Student: Which sequences are we starting with?

Tutor: The target is tRNA-specific adenosine deaminase: MEDRKSDTKYMKMALEEAKKSGQAEEVPVGAILVKGDEVIARDHNRCIALNDPTAHAEILVLRKAGEILNNYRLNDTVMYVTAEPCPMCASAMVHSRISRLVFGAVEPKFGAVESRFKLLQDEGLNHKIEVSRGVLEEECAEILKDFFKERRGNLKEVRSSPAYAKASADKEFGELNR

The starting design is a 76-residue minibinder: QHPSLEELERMEREALQQLRSLNKQMVDVDDRQAERRQSGSATPETAAEAFAEMRRLEAEYDATLARLREVRRELQ

Co-folded model of the target and the binder:
């Protein structure tokens, strides 16, 4: 059943995951995968924690879901993610055969669904994913805006230390990790 | 000593069942808090209780997932 209450409920859960990333100084993106009325997997961005440039919330959720469902094809599932997927994650979702993607905030610089690229609309793909956007869009955008605002303030206070050099490098690649 | 193939397969099924059960319990915690907020019965105390319960469930989930992965390594 396609219930707006259900999409809002699941996006709220994805937002709770995103908050965990922010508390760990990761870009705050969260995701869950649902089959029917069952949450199969949930996770958040962990690129810094895992030293893995591919450890986006979506990738981690797809991997967990494959383990839990004992199948690399995740048919009849819905991905909820707080930010528009990048090209890596959009392609991974096609490979996983999810049926539907729901995302909150657009990502103008690297978004691969509607913004920078339109990967899921390519006629050459062997699998089509239904897309819904804008669920809790303002809340999803706000958590990202607050995260980068705090990092900008912190950089002003620590410019004169070696930690500043590392934080500046991390900020330059933060949007790629999300 | 090492478990038989049958024992490993049982351990795998049990871990998977536990992971799905833990996911449902985490959803139930979220649902309960949502109902409390909607009915006006949410308090700082009920929010703290829900947060602590969620942390316990997440820790158990992580441990169970690690066990599933170890069992699968043995099955290889």
């Amino acid at each position: 059943m396609e219930d707006r209450k259900s999409d809002t409920k699941y996006m709220k859960m994805a937002l709770e995951e995103a908050k965990k990333s922010g508390q760990a100084e990761e870009v705050p993106v969260g995701a869950i995968l649902v089959k029917g009325d069952e949450v199969i997997a949930r996770d958040h961005n962990r690129c810094i924690a895992l030293n893995d440039p591919t450890a986006h919330a979506e990738i981690l959720v797809l991997r967990k879901a494959g383990e839990i469902l004992n199948n690399y094809r995740l048919n009849d599932t819905v991905m909820y993610v707080t930010a528009e997927p990048c090209p890596m994650c959009a392609s991974a979702m096609v490979h996983s055969r999810i049926s539907r993607l729901v995302f909150g905030a657009v990502e103008p610089k690297f978004g691969a669904v509607e913004s920078r690229f339109k990967l899921l609309q390519d006629e050459g793909l062997n699998h089509k994913i239904e897309v819904s956007r804008g669920v809790l869009e303002e809340e999803c955008a706000e958590i990202l805006k607050d995260f980068f605002k705090e990092r900008r303030g912190n950089l002003k206070e620590v410019r004169s230390s070696p930690a500043y050099a590392k934080a500046s490098a991390d900020k330059e690649f933060g949007e790629l990790n999300r | 000593q090492h478990p038989s193939l049958e024992e490993l397969e049982r351990m795998e099924r049990e871990a998977l069942q536990q992971l799905r059960s833990l996911n449902k319990q985490m959803v139930d915690v979220d649902d309960r808090q949502a109902e409390r907020r909607q009915s006006g019965s949410a308090t700082p105390e009920t929010a703290a209780e829900a947060f602590a319960e969620m942390r316990r469930l997440e820790a158990e989930y992580d441990a169970t997932l690690a066990r599933l992965r170890e069992v699968r390594r043995e099955l290889q």

Student: Where do they meet?

Tutor: The binder's two helices lie against a site with three parts. One target helix supplies Lys9, Lys12, Met13, Glu16, Glu17 and Lys20. A strand runs from Glu38 to Arg42. Another helix supplies Lys64, Glu67, Ile68 and Leu69, followed by Asn70 in a loop. All structures and binding effects here come from computation, not measurement.

Student: What happens with aspartate 30 to phenylalanine, in the binder's first helix?

Tutor: It brings a predicted gain and is kept. Asp30 forms a salt bridge with the target's Arg42, whereas Phe30 packs against the target's Lys9, Lys12 and Met13. Lysine has a long hydrocarbon stem beneath its charge, so these residues can offer a greasy surface, which seems worth more than the bridge.

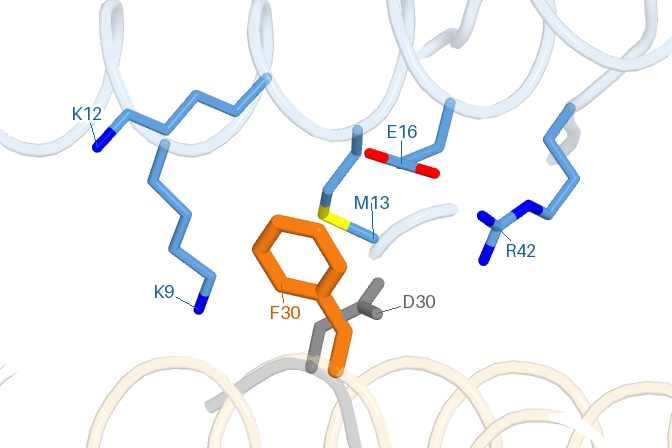
Aspartate 30 to phenylalanine near target Lys9, Lys12, Met13 and Arg42, with the old side chain gray, the new one orange and target residues blue. Each close-up shows one of several predicted models, with close polar atoms joined by dashes; the text counts only contacts that most of the models share.

Student: And asparagine 23 to tryptophan, on the same helix?

Tutor: That ranks far lower than the best design so far. Asn23 hydrogen-bonds to the backbone of the target's Val39 and Ile40. With tryptophan, no reliable binding arrangement emerges. The bulky ring probably cannot fit where the small amide meets the strand.

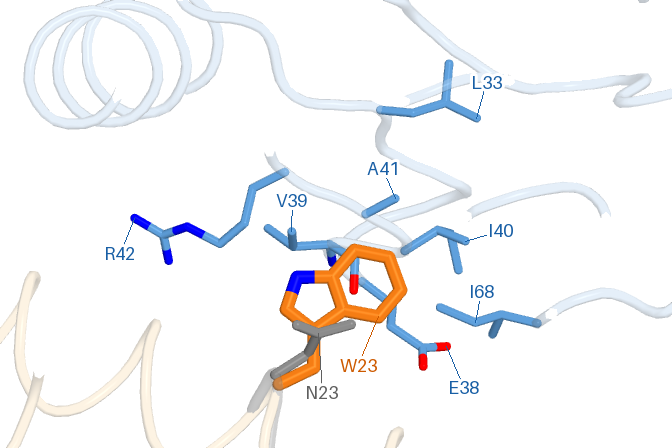
Asparagine 23 to tryptophan, overlaid on the earlier pose, near target Val39, Ile40 and Ile68.

Student: What about its neighbor, lysine 24 to arginine?

Tutor: Predicted binding is essentially unchanged, so lysine stays. Lys24 has no consistent partner at this stage, and arginine only grazes the target's Glu38, apparently too lightly to matter.

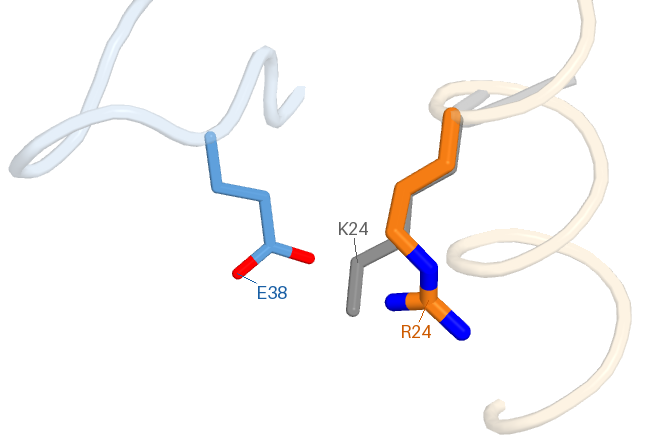
Lysine 24 to arginine beside target Glu38.

Student: How does asparagine 23 to histidine fare?

Tutor: Predicted affinity is much lower, again without a dependable pose. Histidine is polar and much smaller than tryptophan, but its ring presumably cannot reproduce the amide's hydrogen bonds to the target backbone. Asn23 remains.

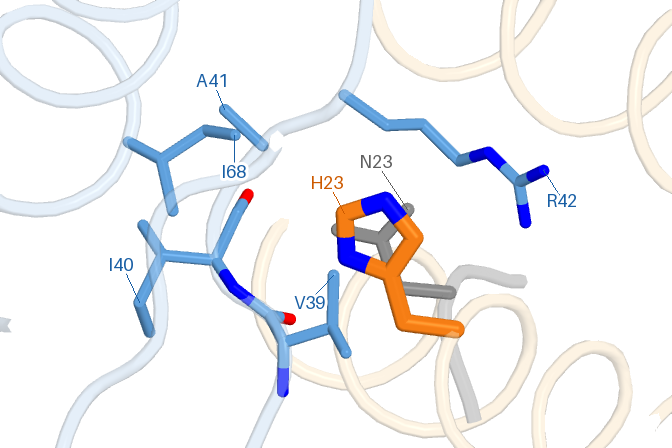
Asparagine 23 to histidine near target Val39 and Ile40.

Student: Suppose one round combines valine 27 to phenylalanine, leucine 65 to alanine and arginine 72 to lysine?

Tutor: The predicted loss is large, and all three are dropped. Originally, Val27 on the first helix rests against the target's Met13 and Val39. On the second, Leu65 packs against the target's Lys64, and Arg72 hydrogen-bonds to its Glu67 backbone. The variant cannot be placed with confidence. Crowding, lost packing or a lost hydrogen bond could each contribute, and we cannot separate them.

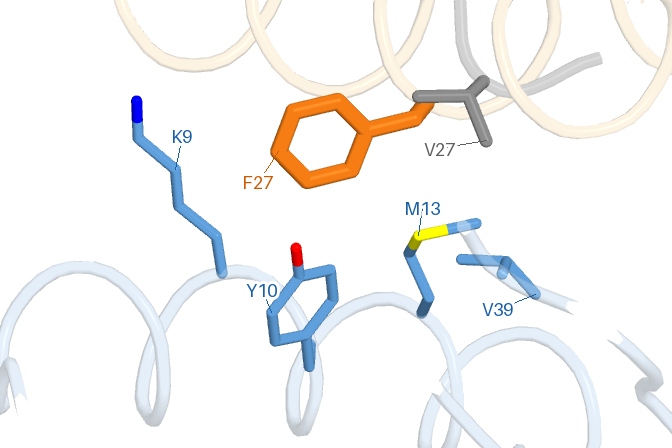
Valine 27 to phenylalanine near target Met13 and Val39.

Student: And leucine 16 to glutamine, with phenylalanine 51 to tyrosine and tyrosine 61 to phenylalanine?

Tutor: This ranks higher, and all three carry forward. On the first helix, Leu16 packs against the target's Ile68, while Gln16 hydrogen-bonds to that residue's backbone. On the second, Phe61 settles against the target's Lys64 and Ile68, which Tyr61 only brushes. Position 51 has no regular contact either way. The binder's Lys24 also gains packing with target Glu38, and its Arg72 a hydrogen bond to target Asn70. Adding an amide and removing a hydroxyl may both suit this patch, but no single mutation can take the credit.

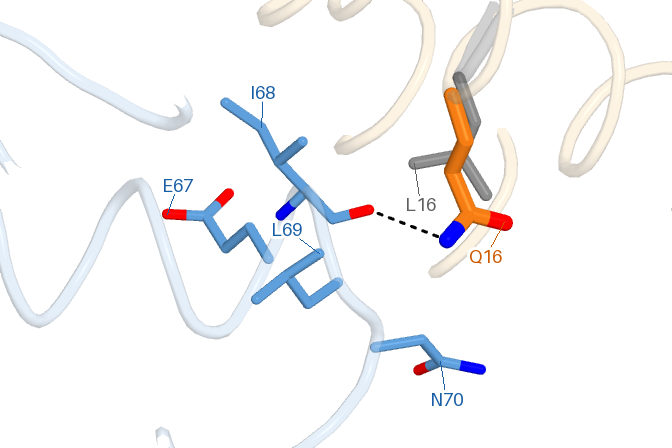
Leucine 16 to glutamine near target Glu67, Ile68 and Asn70.

Student: What does methionine 26 to isoleucine do?

Tutor: It ranks about level and is not adopted. Both side chains lean on the target's Arg42 from the first helix, so the two hydrophobic shapes seem interchangeable. A new salt bridge from the binder's Glu58 to that arginine brings no evident benefit.

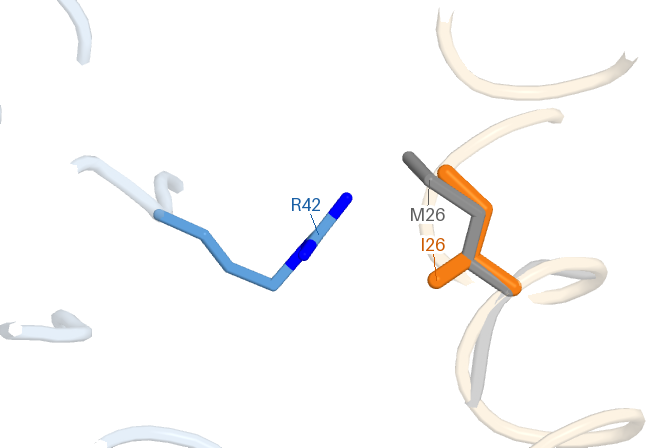
Methionine 26 to isoleucine beside target Arg42.

Student: What about glutamate 58 to aspartate, on the second helix?

Tutor: Predicted affinity holds steady, so glutamate stays. Glu58 pairs with the target's Lys20 but lies near its similarly charged Glu17. The shorter Asp58 avoids that neighbor and bridges to both Lys20 and Arg42. This looks more favorable, and the contacts don't explain the tie.

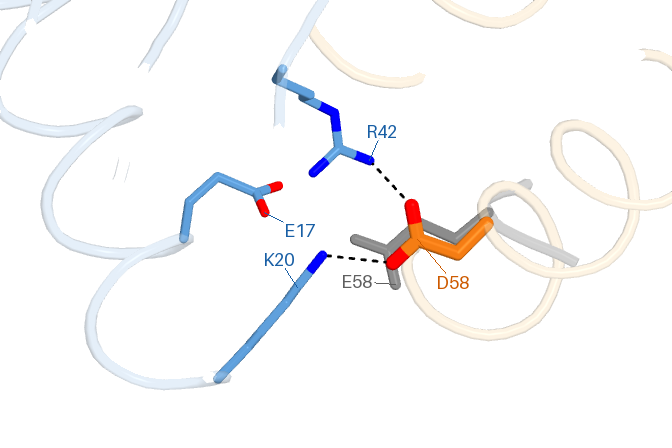
Glutamate 58 to aspartate among target Glu17, Lys20 and Arg42.

Student: And asparagine 23 to alanine?

Tutor: Predicted binding is far weaker. Alanine loses the hydrogen bonds to the target's Val39 and Ile40 and scarcely reaches Val39. The binder's Arg20, Lys24 and Phe61 lose packing too. With both larger and smaller replacements doing badly, the likely requirement is the amide's particular fit to the strand, so Asn23 stays.

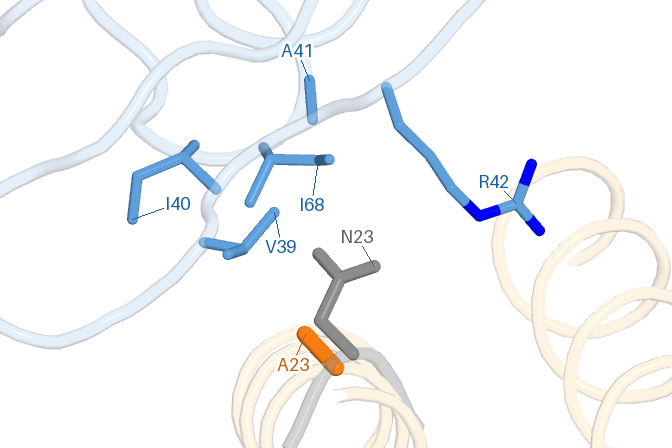
Asparagine 23 to alanine near target Val39 and Ile40.

Student: One helical turn away, what about arginine 20 to glutamine?

Tutor: That is a large predicted loss, and arginine is retained. Arg20 forms a salt bridge with the target's Glu38 and packs against its Ile68. Glutamine keeps neither contact, probably because it lacks both the charge and the reach.

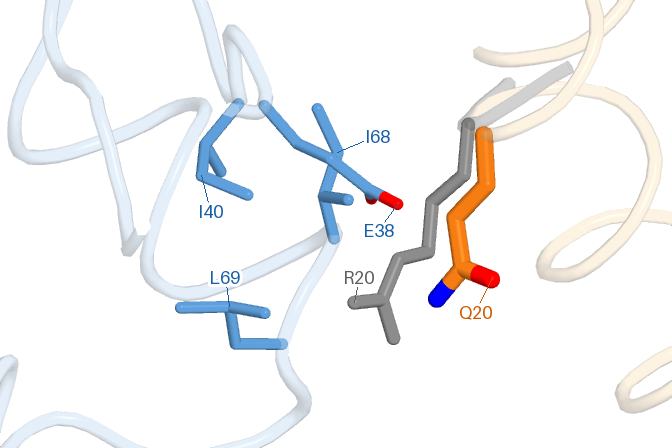
Arginine 20 to glutamine near target Glu38 and Ile68.

Student: How about arginine 69 to valine, on the second helix?

Tutor: The variant ranks much lower and is set aside. Arg69 makes a salt bridge to the target's Glu67, which the short, uncharged valine hardly reaches. The binder's Arg72 picks up a bridge to Glu67, but apparently cannot compensate.

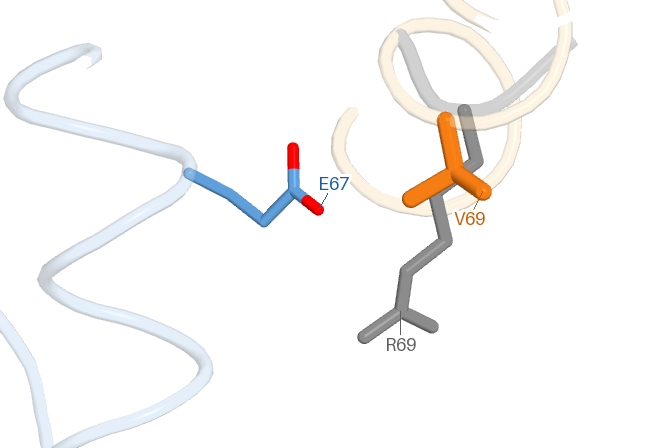
Arginine 69 to valine beside target Glu67.

Student: What comes of phenylalanine 30 to methionine?

Tutor: Predicted affinity falls sharply, so Phe30 stays. The ring covers the target's Lys12 and Met13, while methionine packs only against Met13. The binder's Glu58 gains a bridge to target Arg42 without rescuing the design. Since phenylalanine outranks both aspartate and methionine, a broad, flat hydrophobic face seems to matter.

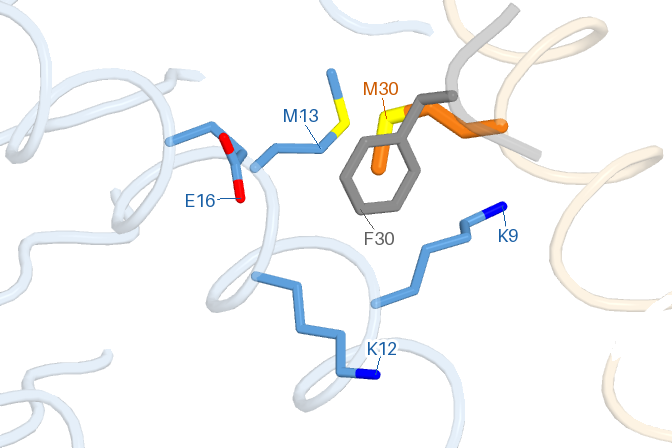
Phenylalanine 30 to methionine near target Lys12 and Met13.

Student: And next door, aspartate 31 to serine?

Tutor: Binding is predicted to be much weaker, and aspartate is kept. Asp31 makes a salt bridge with the target's Lys9, whereas serine makes only glancing contact. The binder's Glu58 again reaches target Arg42, but the charge pair at Lys9 appears far more valuable.

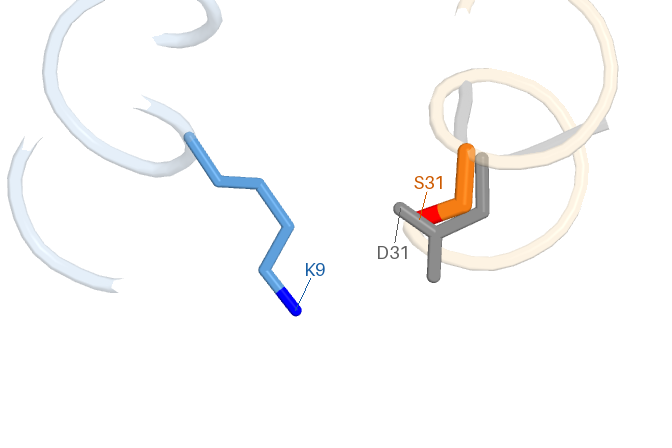
Aspartate 31 to serine beside target Lys9.

Student: What if glutamate 12 to asparagine, arginine 20 to glutamate and methionine 26 to glutamate come together?

Tutor: They give a large predicted loss and are discarded. Beforehand, Glu12 skims the target's Asn70, Arg20 engages its Glu38 and Ile68, and Met26 rests on its Arg42. Afterward, there is no trustworthy pose. Putting a negative charge at position 20, facing Glu38, is a plausible cause given the glutamine result, but this round doesn't isolate it.

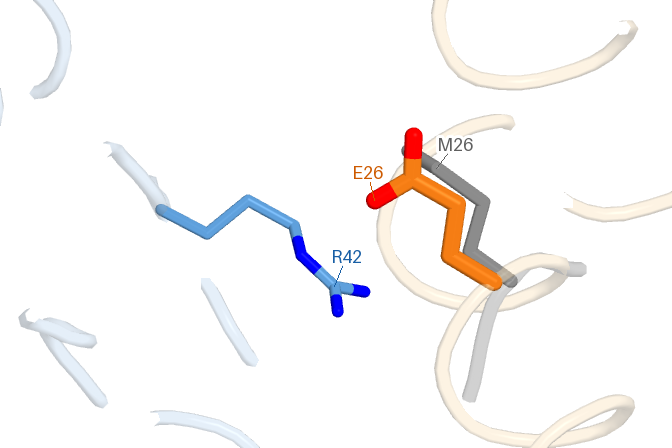
Methionine 26 to glutamate, overlaid on the earlier pose, beside target Arg42.

Student: What about glutamate 12 to arginine alone?

Tutor: Predicted affinity is higher, making this the best design so far. Either side chain, early in the first helix, only brushes the target's Asn70, so direct contact doesn't explain the gain. Nearby, the binder's Gln16 moves its hydrogen bond from the backbone of target Ile68 to that of Glu67, and packs against Ile68. The binder's Leu68 gains packing with Glu67, while its Arg72 loses hydrogen bonds to Glu67 and Asn70. The charge reversal may favor a small resettling around the acidic Glu67.

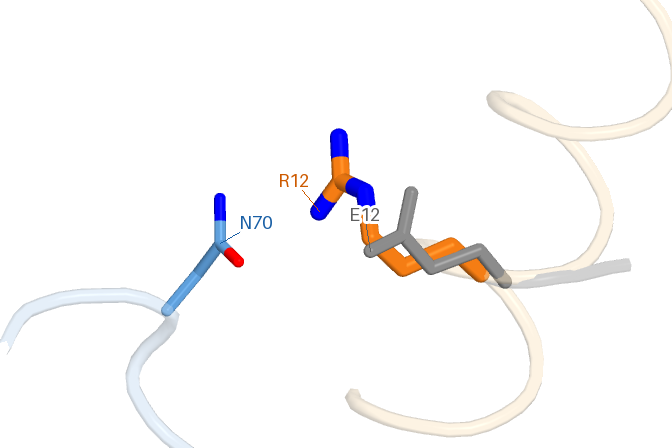
Glutamate 12 to arginine beside target Asn70.

Student: And methionine 26 to tyrosine?

Tutor: There is no clear change in predicted binding, so methionine stays. Met26 now only grazes the target's Arg42, while tyrosine packs against both Arg42 and Met13. The binder's Asp31 gains packing with target Lys9 and its Glu58 bridges to Arg42, but its Asn23 loses packing with target Val39. These shifts may offset each other.

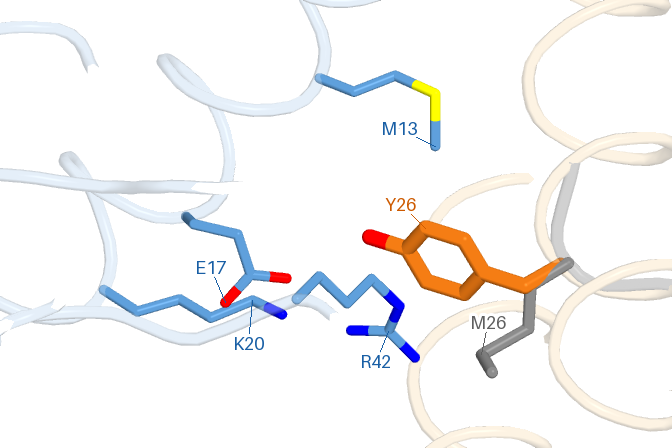
Methionine 26 to tyrosine near target Met13 and Arg42.

Student: What happens with glutamate 58 to threonine?

Tutor: It ranks lower and is not kept. Threonine escapes the like charge of the target's Glu17 but gives up the bridge to its Lys20, leaving no lasting contact. Aspartate keeps that bridge and ranks level, which suggests that negative charge matters more here than length.

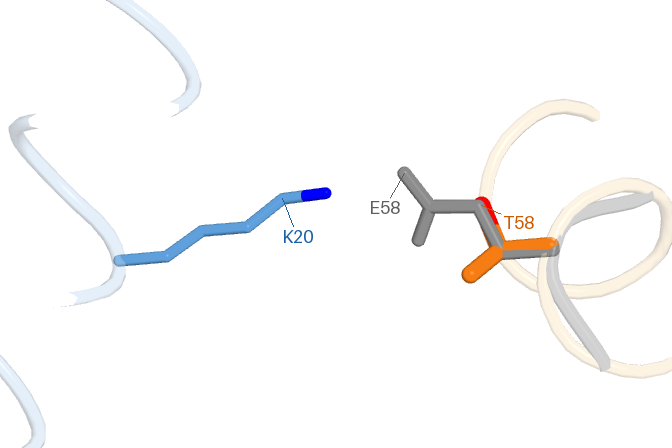
Glutamate 58 to threonine beside target Lys20.

Student: Which design comes out best overall?

Tutor: The one carrying Arg12, Gln16, Phe30, Tyr51 and Phe61. It ranks far higher than the start and has a confidently predicted interface.

Its sequence is: QHPSLEELERMRREAQQQLRSLNKQMVDVFDRQAERRQSGSATPETAAEAYAEMRRLEAEFDATLARLREVRRELQ

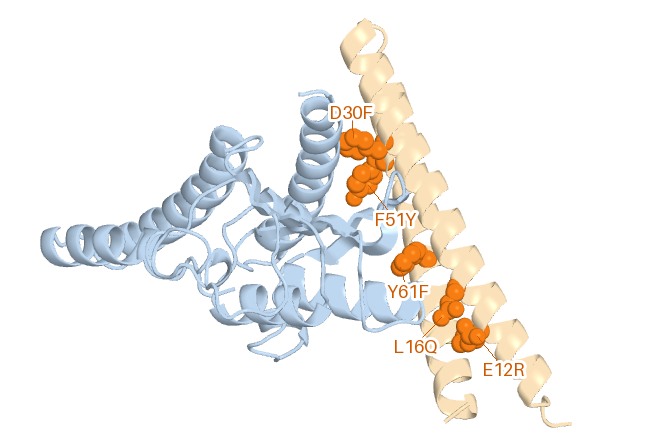
The final complex, with the target pale blue, the binder pale orange and side chains that differ from the start as orange spheres.

Student: So what does this target want from a binder?

Tutor: The predictions favor a small amide, Asn23, against the backbone of the target's Val39 and Ile40, and an aromatic ring, Phe30, over its Lys12 and Met13. They also favor matched charges: binder Arg20 with target Glu38, Arg69 with Glu67, Asp31 with Lys9, and an acidic residue at 58 with Lys20.

Binder Arg12 is preferred to glutamate, possibly indirectly. The binder's Gln16 and Phe61 fit around target Ile68, and its Val27 and Leu65 add packing, though none of these is tested alone. Binder position 26 accepts methionine, isoleucine or tyrosine, and 24 accepts lysine or arginine.

The predictions argue against rings or alanine at binder position 23, giving up the ring at 30, and trading those four charged partners for shorter, neutral side chains. Extra contacts alone, such as a bridge from position 58 to target Arg42, do not promise stronger predicted binding.